Designing an antibody against a Methylotenera response regulator

The target is a two-component system response regulator from Methylotenera.

Target sequence: MACKLLIVDDNPEVCNLLKLTLAGDAYELKEVSNGVDALNAIKAWRPNIVLLDIMMPGEMNGFQVCKAVKNDPYLKHTYIALLTGKGQVKDIHQGADVGADTYLIKPFSPMVLKTLLARLTQDINFKLF

Starting antibody Fv, with heavy (H:) and light (L:) chains each numbered sequentially and target residues left unprefixed: VH: EVQLVESGGGLVQPGGSLRLSCAASGFDLDGYSMHWVRQAPGKGLEWVASIDTFLDLIYYADSVKGRFTISADTSKNTAYLQMNSLRAEDTAVYYCARQPSNPTSPGADGLQYWGQGTLVTVSS VL: DIQMTQSPSSLSASVGDRVTITCRASQSIYNHLAWYQQKPGKAPKLLIYSATTLQSGVPSRFSGSRSGTDFTLTISSLQPEDFATYYCQQVSFINPPWTFGQGTKVEIK

Predicted starting complex, target first:
């Protein structure tokens, strides 16, 4: 059964790079471009992994989405990797209580990203919804 | 090959100061977090401080805040720990270790490379 | 700050015994936990990263596991060279500072 992975980024170039990098049979991919759509998709589709941009314009940023997911007892086991630039890592540490699982620094190395996610999907504590 | 060499340890009186160095070779400091970890005689490992020049981050353990200052000189490929207002409980072997700045980098999920340590003794 | 509670503080066992050491994180760190072996007078040596992945060159008798915030290092058949002190460390990229457990000294009879 393919792992469900949600891409959340308002930059279409980032979304396209991630879709091309992760294309294949291992993942079922969806993408959204804002925080409200991200939270709705997480509730409705129950992805196993969310790649979540921090700095999105609009009502909800990536920290707010992550906090909402991690405070929900039905969603809190969702693996969330925050997408960040190097200058935002300080903000991630200051906001650590939102419960994200890791961060990924843009620009992404495609091969390293594929390897990280492959290990995650093989972890015995990782479970499909 | 990756090497980390600590130096600058020694005997110092309480209230004194000492500066430790961690000379790195086989890699450039910019791209890694450099950590100081200490071990008091007969005790466990205690994380002390870290600096990441790539991410522009500096952190300290509560036990050393305000007394210790971590820094790095990328042109000399060396990290430093300035220790002021030293106390008897700061007596320890001080190790440096490296961690990649990027979580996706190989080896990021642990401290694979350590120096052999430098002894600091604070004794009245 | 995340606290790592490691137990036991020491144990004695015979060659061939199964040895289990545990760490508990005070909050979720997912799988971002490392295990180290330290012999007297030496720097720590990384054994396991990402809670369960053996570092290159580490014998297969070592294994790691995770259940929630509880982590376990297991030595399936203790060997004389396994006399050492073992530490866990939380290495969550999100959560500085990156604190260690208090250590477990393993003595071979």
């Amino acid at each position: 059964m393919a792992c469900k992975l949600l891409i959340v980024d308002d930059n279409p170039e980032v979304c396209n790079l991630l879709k091309l990098t992760l294309a294949g049979d291992a993942y079922e991919l969806k993408e959204v471009s804002n925080g409200v759509d991200a939270l709705n998709a997480i509730k409705a589709w129950r992805p196993n992994i969310v790649l979540l941009d921090i700095m999105m314009p609009g009502e909800m940023n990536g920290f707010q989405v992550c906090k909402a997911v991690k405070n929900d007892p039905y969603l809190k086991h969702t693996y969330i990797a925050l997408l960040t630039g190097k200058g935002q890592v300080k903000d991630i540490h200051q906001g650590a209580d939102v419960g994200a699982d890791t961060y990924l620094i843009k620009p992404f190395s495609p091969m390293v990203l594929k390897t990280l996610l492959a290990r995650l999907t093989q972890d015995i504590n990782f479970k499909l919804f | 090959e990756v090497q980390l060499v600590e130096s600058g340890g020694g005997l110092v009186q309480p209230g004194g100061s000492l500066r430790l160095s961690c000379a790195a070779s086989g890699f450039d400091l910019d791209g890694y977090s450099m950590h100081w970890v200490r071990q008091a005689p007969g005790k466990g490992l205690e994380w002390v401080a870290s600096i990441d020049t790539f991410l522009d981050l500096i952190y300290y353990a509560d036990s050393v805040k305000g007394r210790f200052t971590i820094s790095a000189d990328t042109s000399k490929n060396t990290a430093y720990l300035q220790m002021n207002s030293l106390r008897a409980e700061d007596t320890a072997v001080y190790y440096c270790a490296r961690q990649p700045s990027n979580p996706t980098s190989p080896g990021a999920d642990g401290l694979q490379y350590w120096g052999q340590g430098t002894l600091v003794t604070v004794s009245s | 700050d995340i606290q790592m509670t490691q137990s036991p503080s020491s144990l004695s066992a015979s060659v061939g015994d199964r040895v289990t050491i545990t760490c508990r994180a005070s909050q979720s760190i997912y799988n971002h936990l490392a295990w180290y072996q330290q012999k007297p007078g030496k720097a720590p040596k990384l054994l396991i990263y990402s809670a369960t992945t053996l570092q290159s060159g580490v014998p297969s008798r070592f294994s790691g596991s995770r259940s929630g915030t509880d982590f376990t290092l297991t030595i399936s058949s203790l060997q004389p060279e396994d006399f050492a002190t073992y530490y866990c460390q939380q290495v969550s990229f999100i959560n500085p500072p990156w604190t260690f457990g208090q250590g477990t000294k393993v003595e071979i009879k």

Every structure and outcome here comes from computation, not from an assay.

Trial 1. Problem: What does H:F54E+L:Y30D+L:P96L+L:W98N do to the starting design? Solution: Predicted binding is greatly reduced. In the parent, H:Phe54 lies against Lys86, L:Tyr30 against Tyr79 and Leu120, and L:Pro96 and L:Trp98 against His93. Removing these rings may cost too much nonpolar contact, but the variant has no reliable pose to inspect.

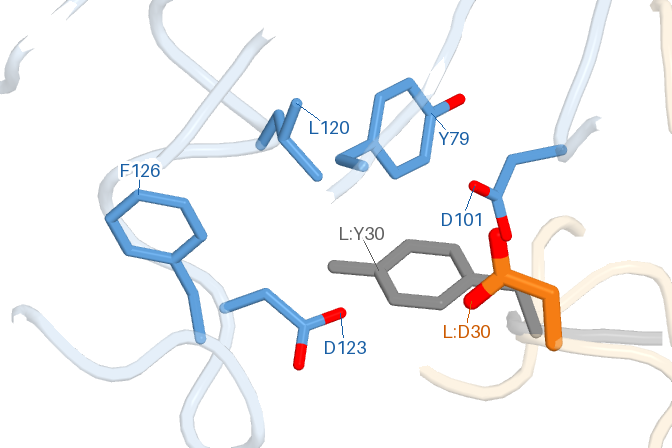
L:Y30D overlaid on the parent's pose near Tyr79 and Leu120, with the old side chain gray, the new one orange and target residues blue. These views use one predicted model apiece and draw its polar contacts as dashes; the discussion ignores those that don't recur across predictions.

Trial 2. Problem: How does H:L29S+L:Y30R+L:N31H+L:I94M fare? Solution: It scores far below the parent. Besides L:Tyr30, it replaces L:Asn31, which hydrogen-bonds to Asp123, and L:Ile94, which nestles among Ile92, Ala96, Ala100 and Thr102. H:Leu29 has no stable target contact. The variant's placement is uncertain, leaving the cause open.

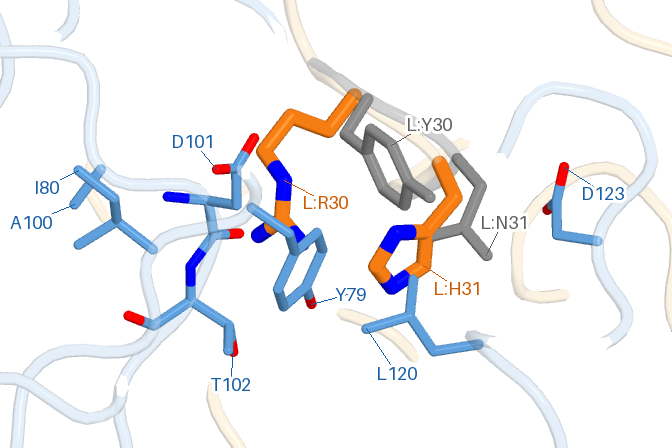
L:Y30R+L:N31H overlaid on the parent's pose near Tyr79, Leu120 and Asp123.

Trial 3. Problem: What follows from H:D56W+L:H32A+L:F93N+L:I94M? Solution: Predicted affinity decreases sharply. In the parent, H:Asp56 grazes Lys90, L:His32 hydrogen-bonds to the Asp101 backbone, and L:Phe93 rests on Tyr103. Polar asparagine may cover that ring poorly, though no dependable pose emerges to show it.

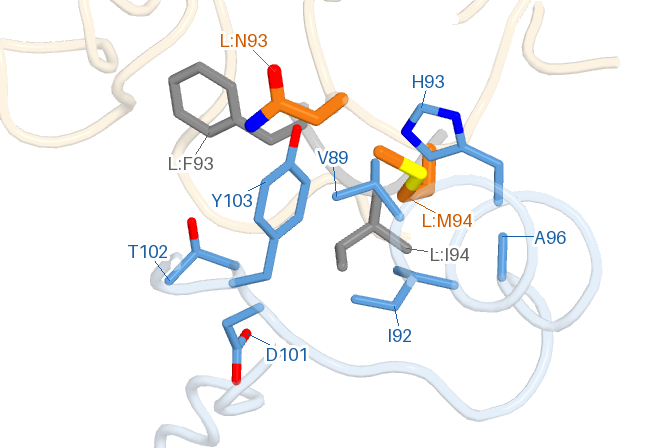
L:I94M+L:F93N overlaid on the parent's pose near Ile92, His93 and Tyr103.

Trial 4. Problem: And H:D56G+L:Y30R+L:N31H+L:I94M? Solution: This is predicted to be strongly deleterious, again without a trustworthy pose. It shares its light-chain substitutions with trial 2, which casts suspicion on that combination without singling out a member.

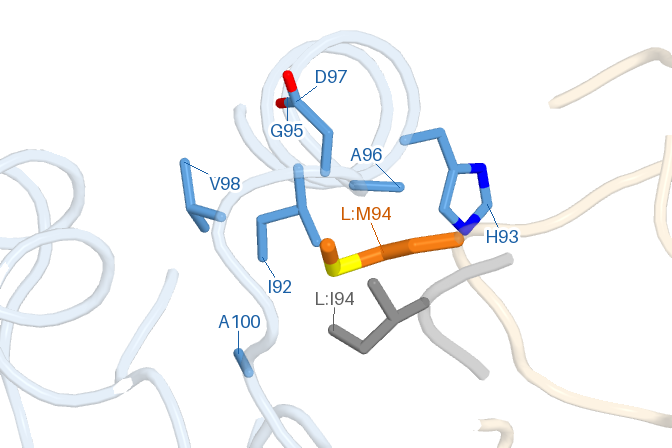
L:I94M overlaid on the parent's pose near Ile92, Ala96 and Ala100.

Trial 5. Problem: What does H:A108L do alone? Solution: Predicted binding is greatly reduced. H:Ala108, in CDR-H3, makes no stable target contact, and the variant cannot be placed reliably. Contacts do not explain the loss; the larger side chain may disturb the loop in this parent.

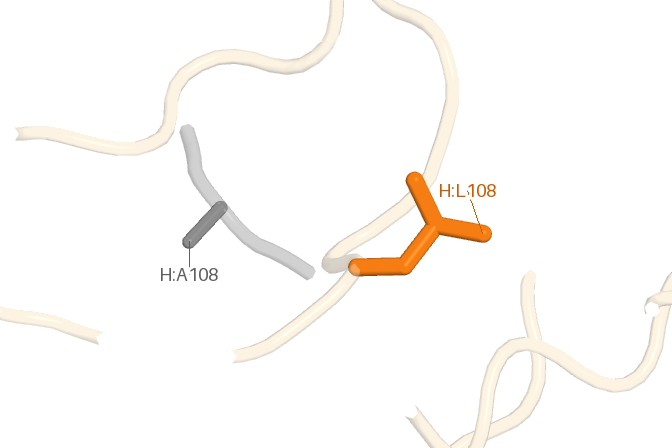
H:A108L overlaid on the parent's pose, with no target residue close enough to draw.

Trial 6. Problem: How does L:Y30F+L:T52S+L:F93I+L:I94M compare? Solution: Predicted binding is improved, and this becomes the parent. L:Phe30 keeps Tyr79 and Leu120 and adds Asp101 and Phe126. L:Ser52 gains a hydrogen bond to Gln122. In CDR-L3, position 93 loses its backbone hydrogen bond to His93, but L:Ile93 meets Thr102 and Tyr103, while L:Met94 touches Ile92, His93 and Tyr103. Elsewhere, H:Asp56 forms a salt bridge with Lys90. Keeping the light-chain contacts hydrophobic plausibly helps, and L:I94M evidently can be tolerated.

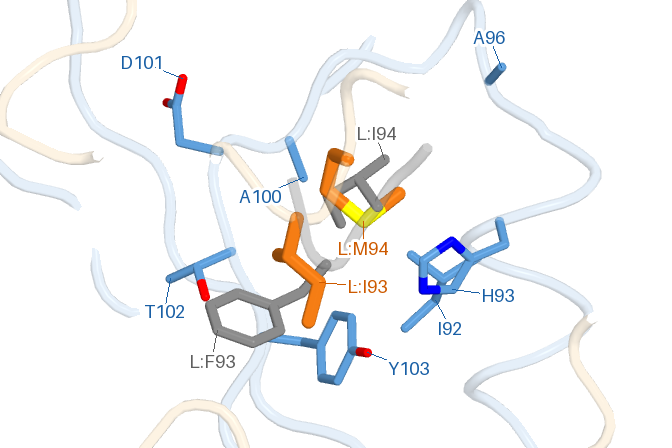
L:I94M+L:F93I beside Ile92, His93, Thr102 and Tyr103.

Trial 7. Problem: What comes of H:L55V+H:L57D+H:S101R+L:S52N? Solution: The variant scores below the parent and binds in a different predicted pose. CDR-H2 leaves Val89, Lys90 and His93 for another helix, where H:Val55 touches Thr115, Ala118 and Arg119, and H:Asp57 pairs with Arg119. H:Arg101 reaches Arg119 and Gln122, while L:Asn52 loses the Gln122 bond. The new contacts apparently do not repay those surrendered.

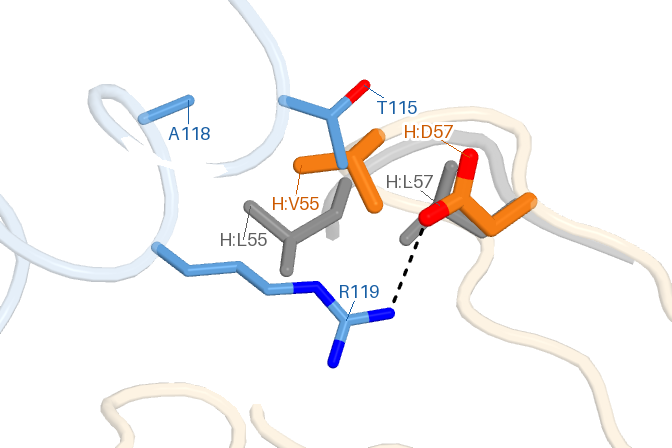
H:L55V+H:L57D near Thr115, Ala118 and Arg119, with the old binder overlaid on the new pose.

Trial 8. Problem: What is the effect of H:N102Y+H:A108L+L:F30R+L:N31F? Solution: Predicted affinity increases, giving a new parent with a shifted pose. Two CDR-H3 positions that lacked stable contacts now engage: H:Tyr102 lies along Leu104 and Ile105 and hydrogen-bonds to the Ile105 backbone, and H:Leu108 meets Thr115 and Leu116. L:Arg30 keeps Tyr79, forms a salt bridge with Asp101 and bonds to the His77 and Thr78 backbones, despite the positive Lys70 nearby. It gives up Leu120, which L:Phe31 covers along with Arg119 and Asp123. H:Leu108 and L:Arg30 both appeared in earlier losses, so their value probably depends on neighbours and pose.

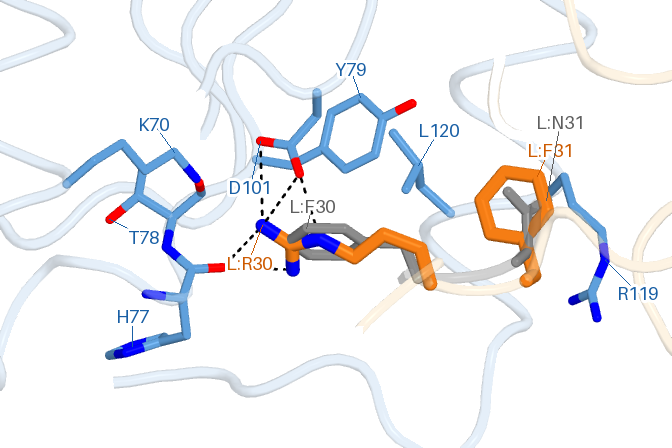
L:F30R+L:N31F among His77, Thr78, Tyr79, Asp101, Arg119 and Leu120.

Trial 9. Problem: Where does H:L55H+H:Y102H+L:R30K+L:S50Q rank? Solution: It scores far below the parent. H:His55 keeps Ile105 but loses Tyr103, and H:His102 no longer holds the target. L:Lys30 preserves the Asp101 salt bridge but not the backbone bonds, which arginine's branched guanidinium is better shaped to supply. L:Gln50 contacts Arg119 as serine did. Lost coverage of the Tyr103 to Ile105 strand and lost hydrogen bonds probably both matter.

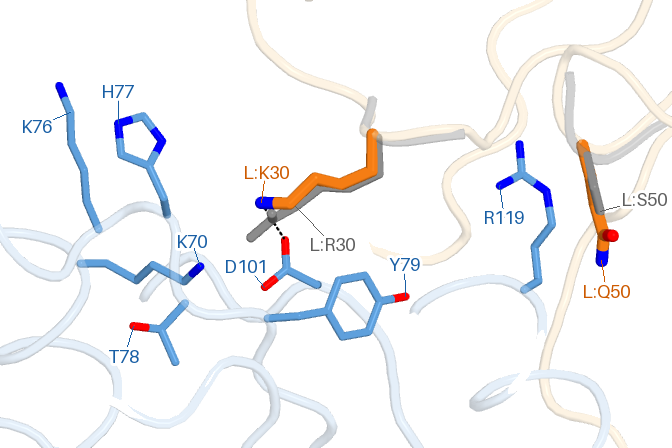
L:R30K+L:S50Q with His77, Thr78, Asp101 and Arg119.

Trial 10. Problem: What does H:Q112D+L:T53S change? Solution: The pair is predicted to be beneficial and is carried forward. Neither residue at H:112 contacts the target steadily, and L:Ser53 drops the threonine's marginal touch on Arg119. The contacts leave this gain unexplained.

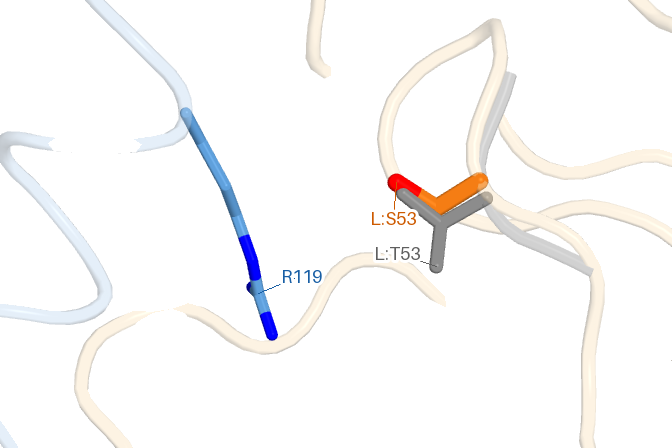
L:T53S near Arg119.

Trial 11. Problem: How does H:D56T+H:L108R+L:R30K+L:S92R perform? Solution: Predicted affinity decreases steeply. L:Arg92 gains a salt bridge with Asp101, but L:Lys30 loses its own and the backbone bonds, retaining only Tyr79. H:Thr56 and H:Arg108 lose faint contacts with Val89 and Arg119, respectively, and H:Tyr102 slips off Ile105. Supplying the charge from another position seems insufficient, although the substitutions cannot be judged separately.

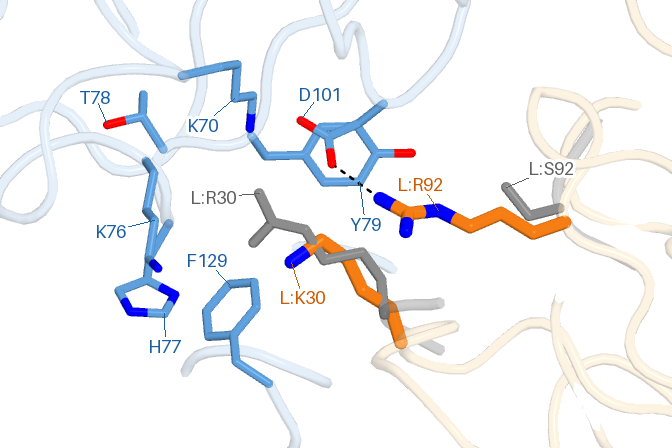
L:R30K+L:S92R near Lys70, Tyr79 and Asp101.

Trial 12. Problem: What happens with L:H32F alone? Solution: Predicted binding is improved, and the variant becomes the parent. The histidine's hydrogen bond to Tyr79 disappears, and L:Phe32 only brushes Asp101. Contacts do not account for the gain; a nonpolar ring may support the neighbouring CDR-L1 residues better.

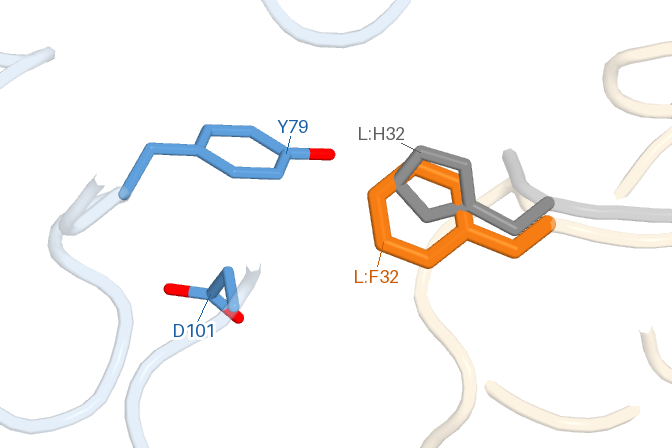
L:H32F beside Tyr79 and Asp101.

Trial 13. Problem: What about H:P106Y? Solution: It is predicted to be deleterious. H:Pro106 sits against Val112, Thr115 and Leu116, whereas tyrosine keeps Val112, adds Leu104 and loses the other two. H:Tyr102 gains a bond to the Pro107 backbone, but both it and H:Leu55 lose Tyr103. Compact, rigid proline probably fits this helix and positions the loop better.

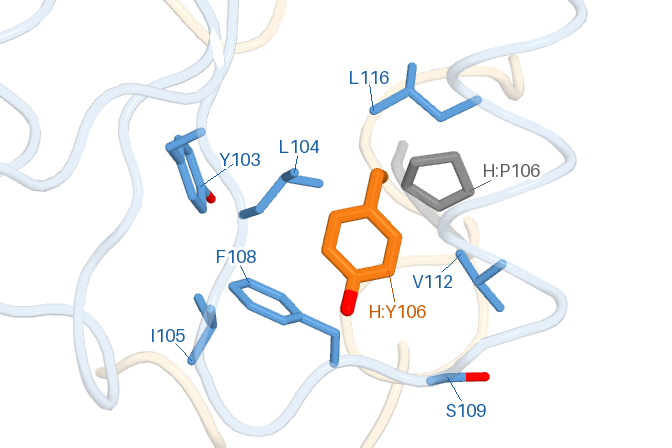
H:P106Y near Leu104, Val112 and Leu116.

Trial 14. Problem: How does L:M94W compare with the parent? Solution: Predicted binding is reduced. Tryptophan trades Gly95 and Ala96 for His93 and Asp101 and hydrogen-bonds to the Ala100 and Asp101 backbones. However, H:Leu55 loses Tyr103, H:Tyr59 loses His93 and H:Leu108 loses Leu116. The bulky ring may displace the heavy chain where flexible methionine fits.

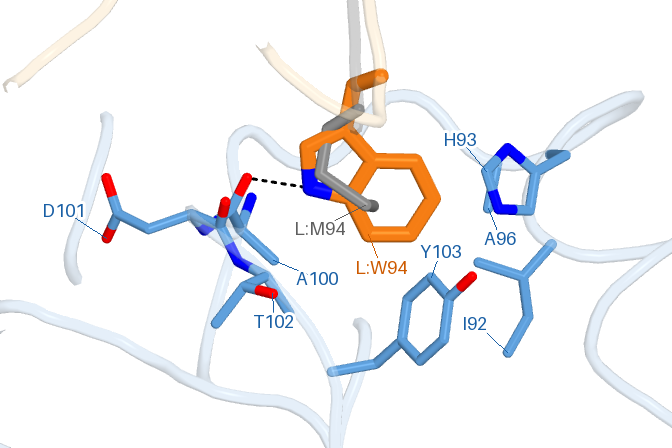
L:M94W among Ile92, Ala100, Asp101 and Tyr103.

The best design comes from trial 12 and scores far above the start, with a confidently predicted interface: VH: EVQLVESGGGLVQPGGSLRLSCAASGFDLDGYSMHWVRQAPGKGLEWVASIDTFLDLIYYADSVKGRFTISADTSKNTAYLQMNSLRAEDTAVYYCARQPSYPTSPGLDGLDYWGQGTLVTVSS VL: DIQMTQSPSSLSASVGDRVTITCRASQSIRFFLAWYQQKPGKAPKLLIYSASSLQSGVPSRFSGSRSGTDFTLTISSLQPEDFATYYCQQVSIMNPPWTFGQGTKVEIK

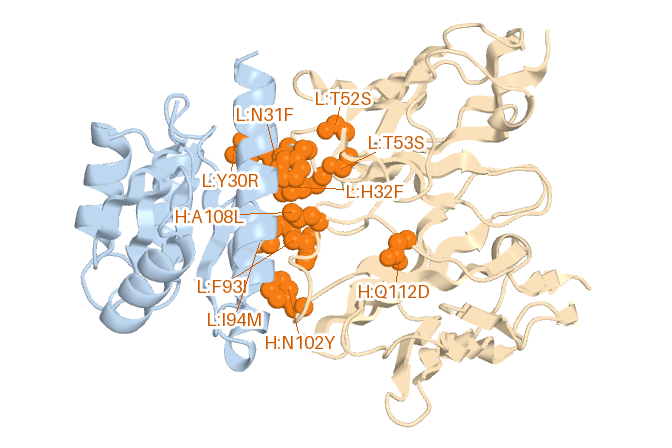
The final complex, with the target pale blue, the binder pale orange and side chains that differ from the start as orange spheres.

The predictions favor hydrophobic coverage of the Tyr103 to Ile105 strand and its flanking helices. H:Leu55, H:Tyr102 and L:Ile93 cover the strand, flexible L:Met94 fits between Ile92 and Tyr103, and H:Pro106, H:Leu108 and aromatic L:Phe31 follow the helix from Val112 to Asp123. H:Phe54, H:Leu57 and H:Tyr59 rest on Lys86, Val89 and His93, and phenylalanine is preferred to histidine at L:32.

Complementary charges surround this surface: L:Arg30 pairs with Asp101 while bonding to the neighbouring backbone, H:Asp56 pairs with Lys90, H:Asp109 with Arg119, and L:Arg66 with Asp123.

The predictions disfavor tyrosine at H:106, tryptophan at L:94 and, less certainly because it is never tried alone, lysine at L:30. They also argue against buying a local bond at the cost of packing elsewhere, or assuming that a substitution behaves alike in every parent.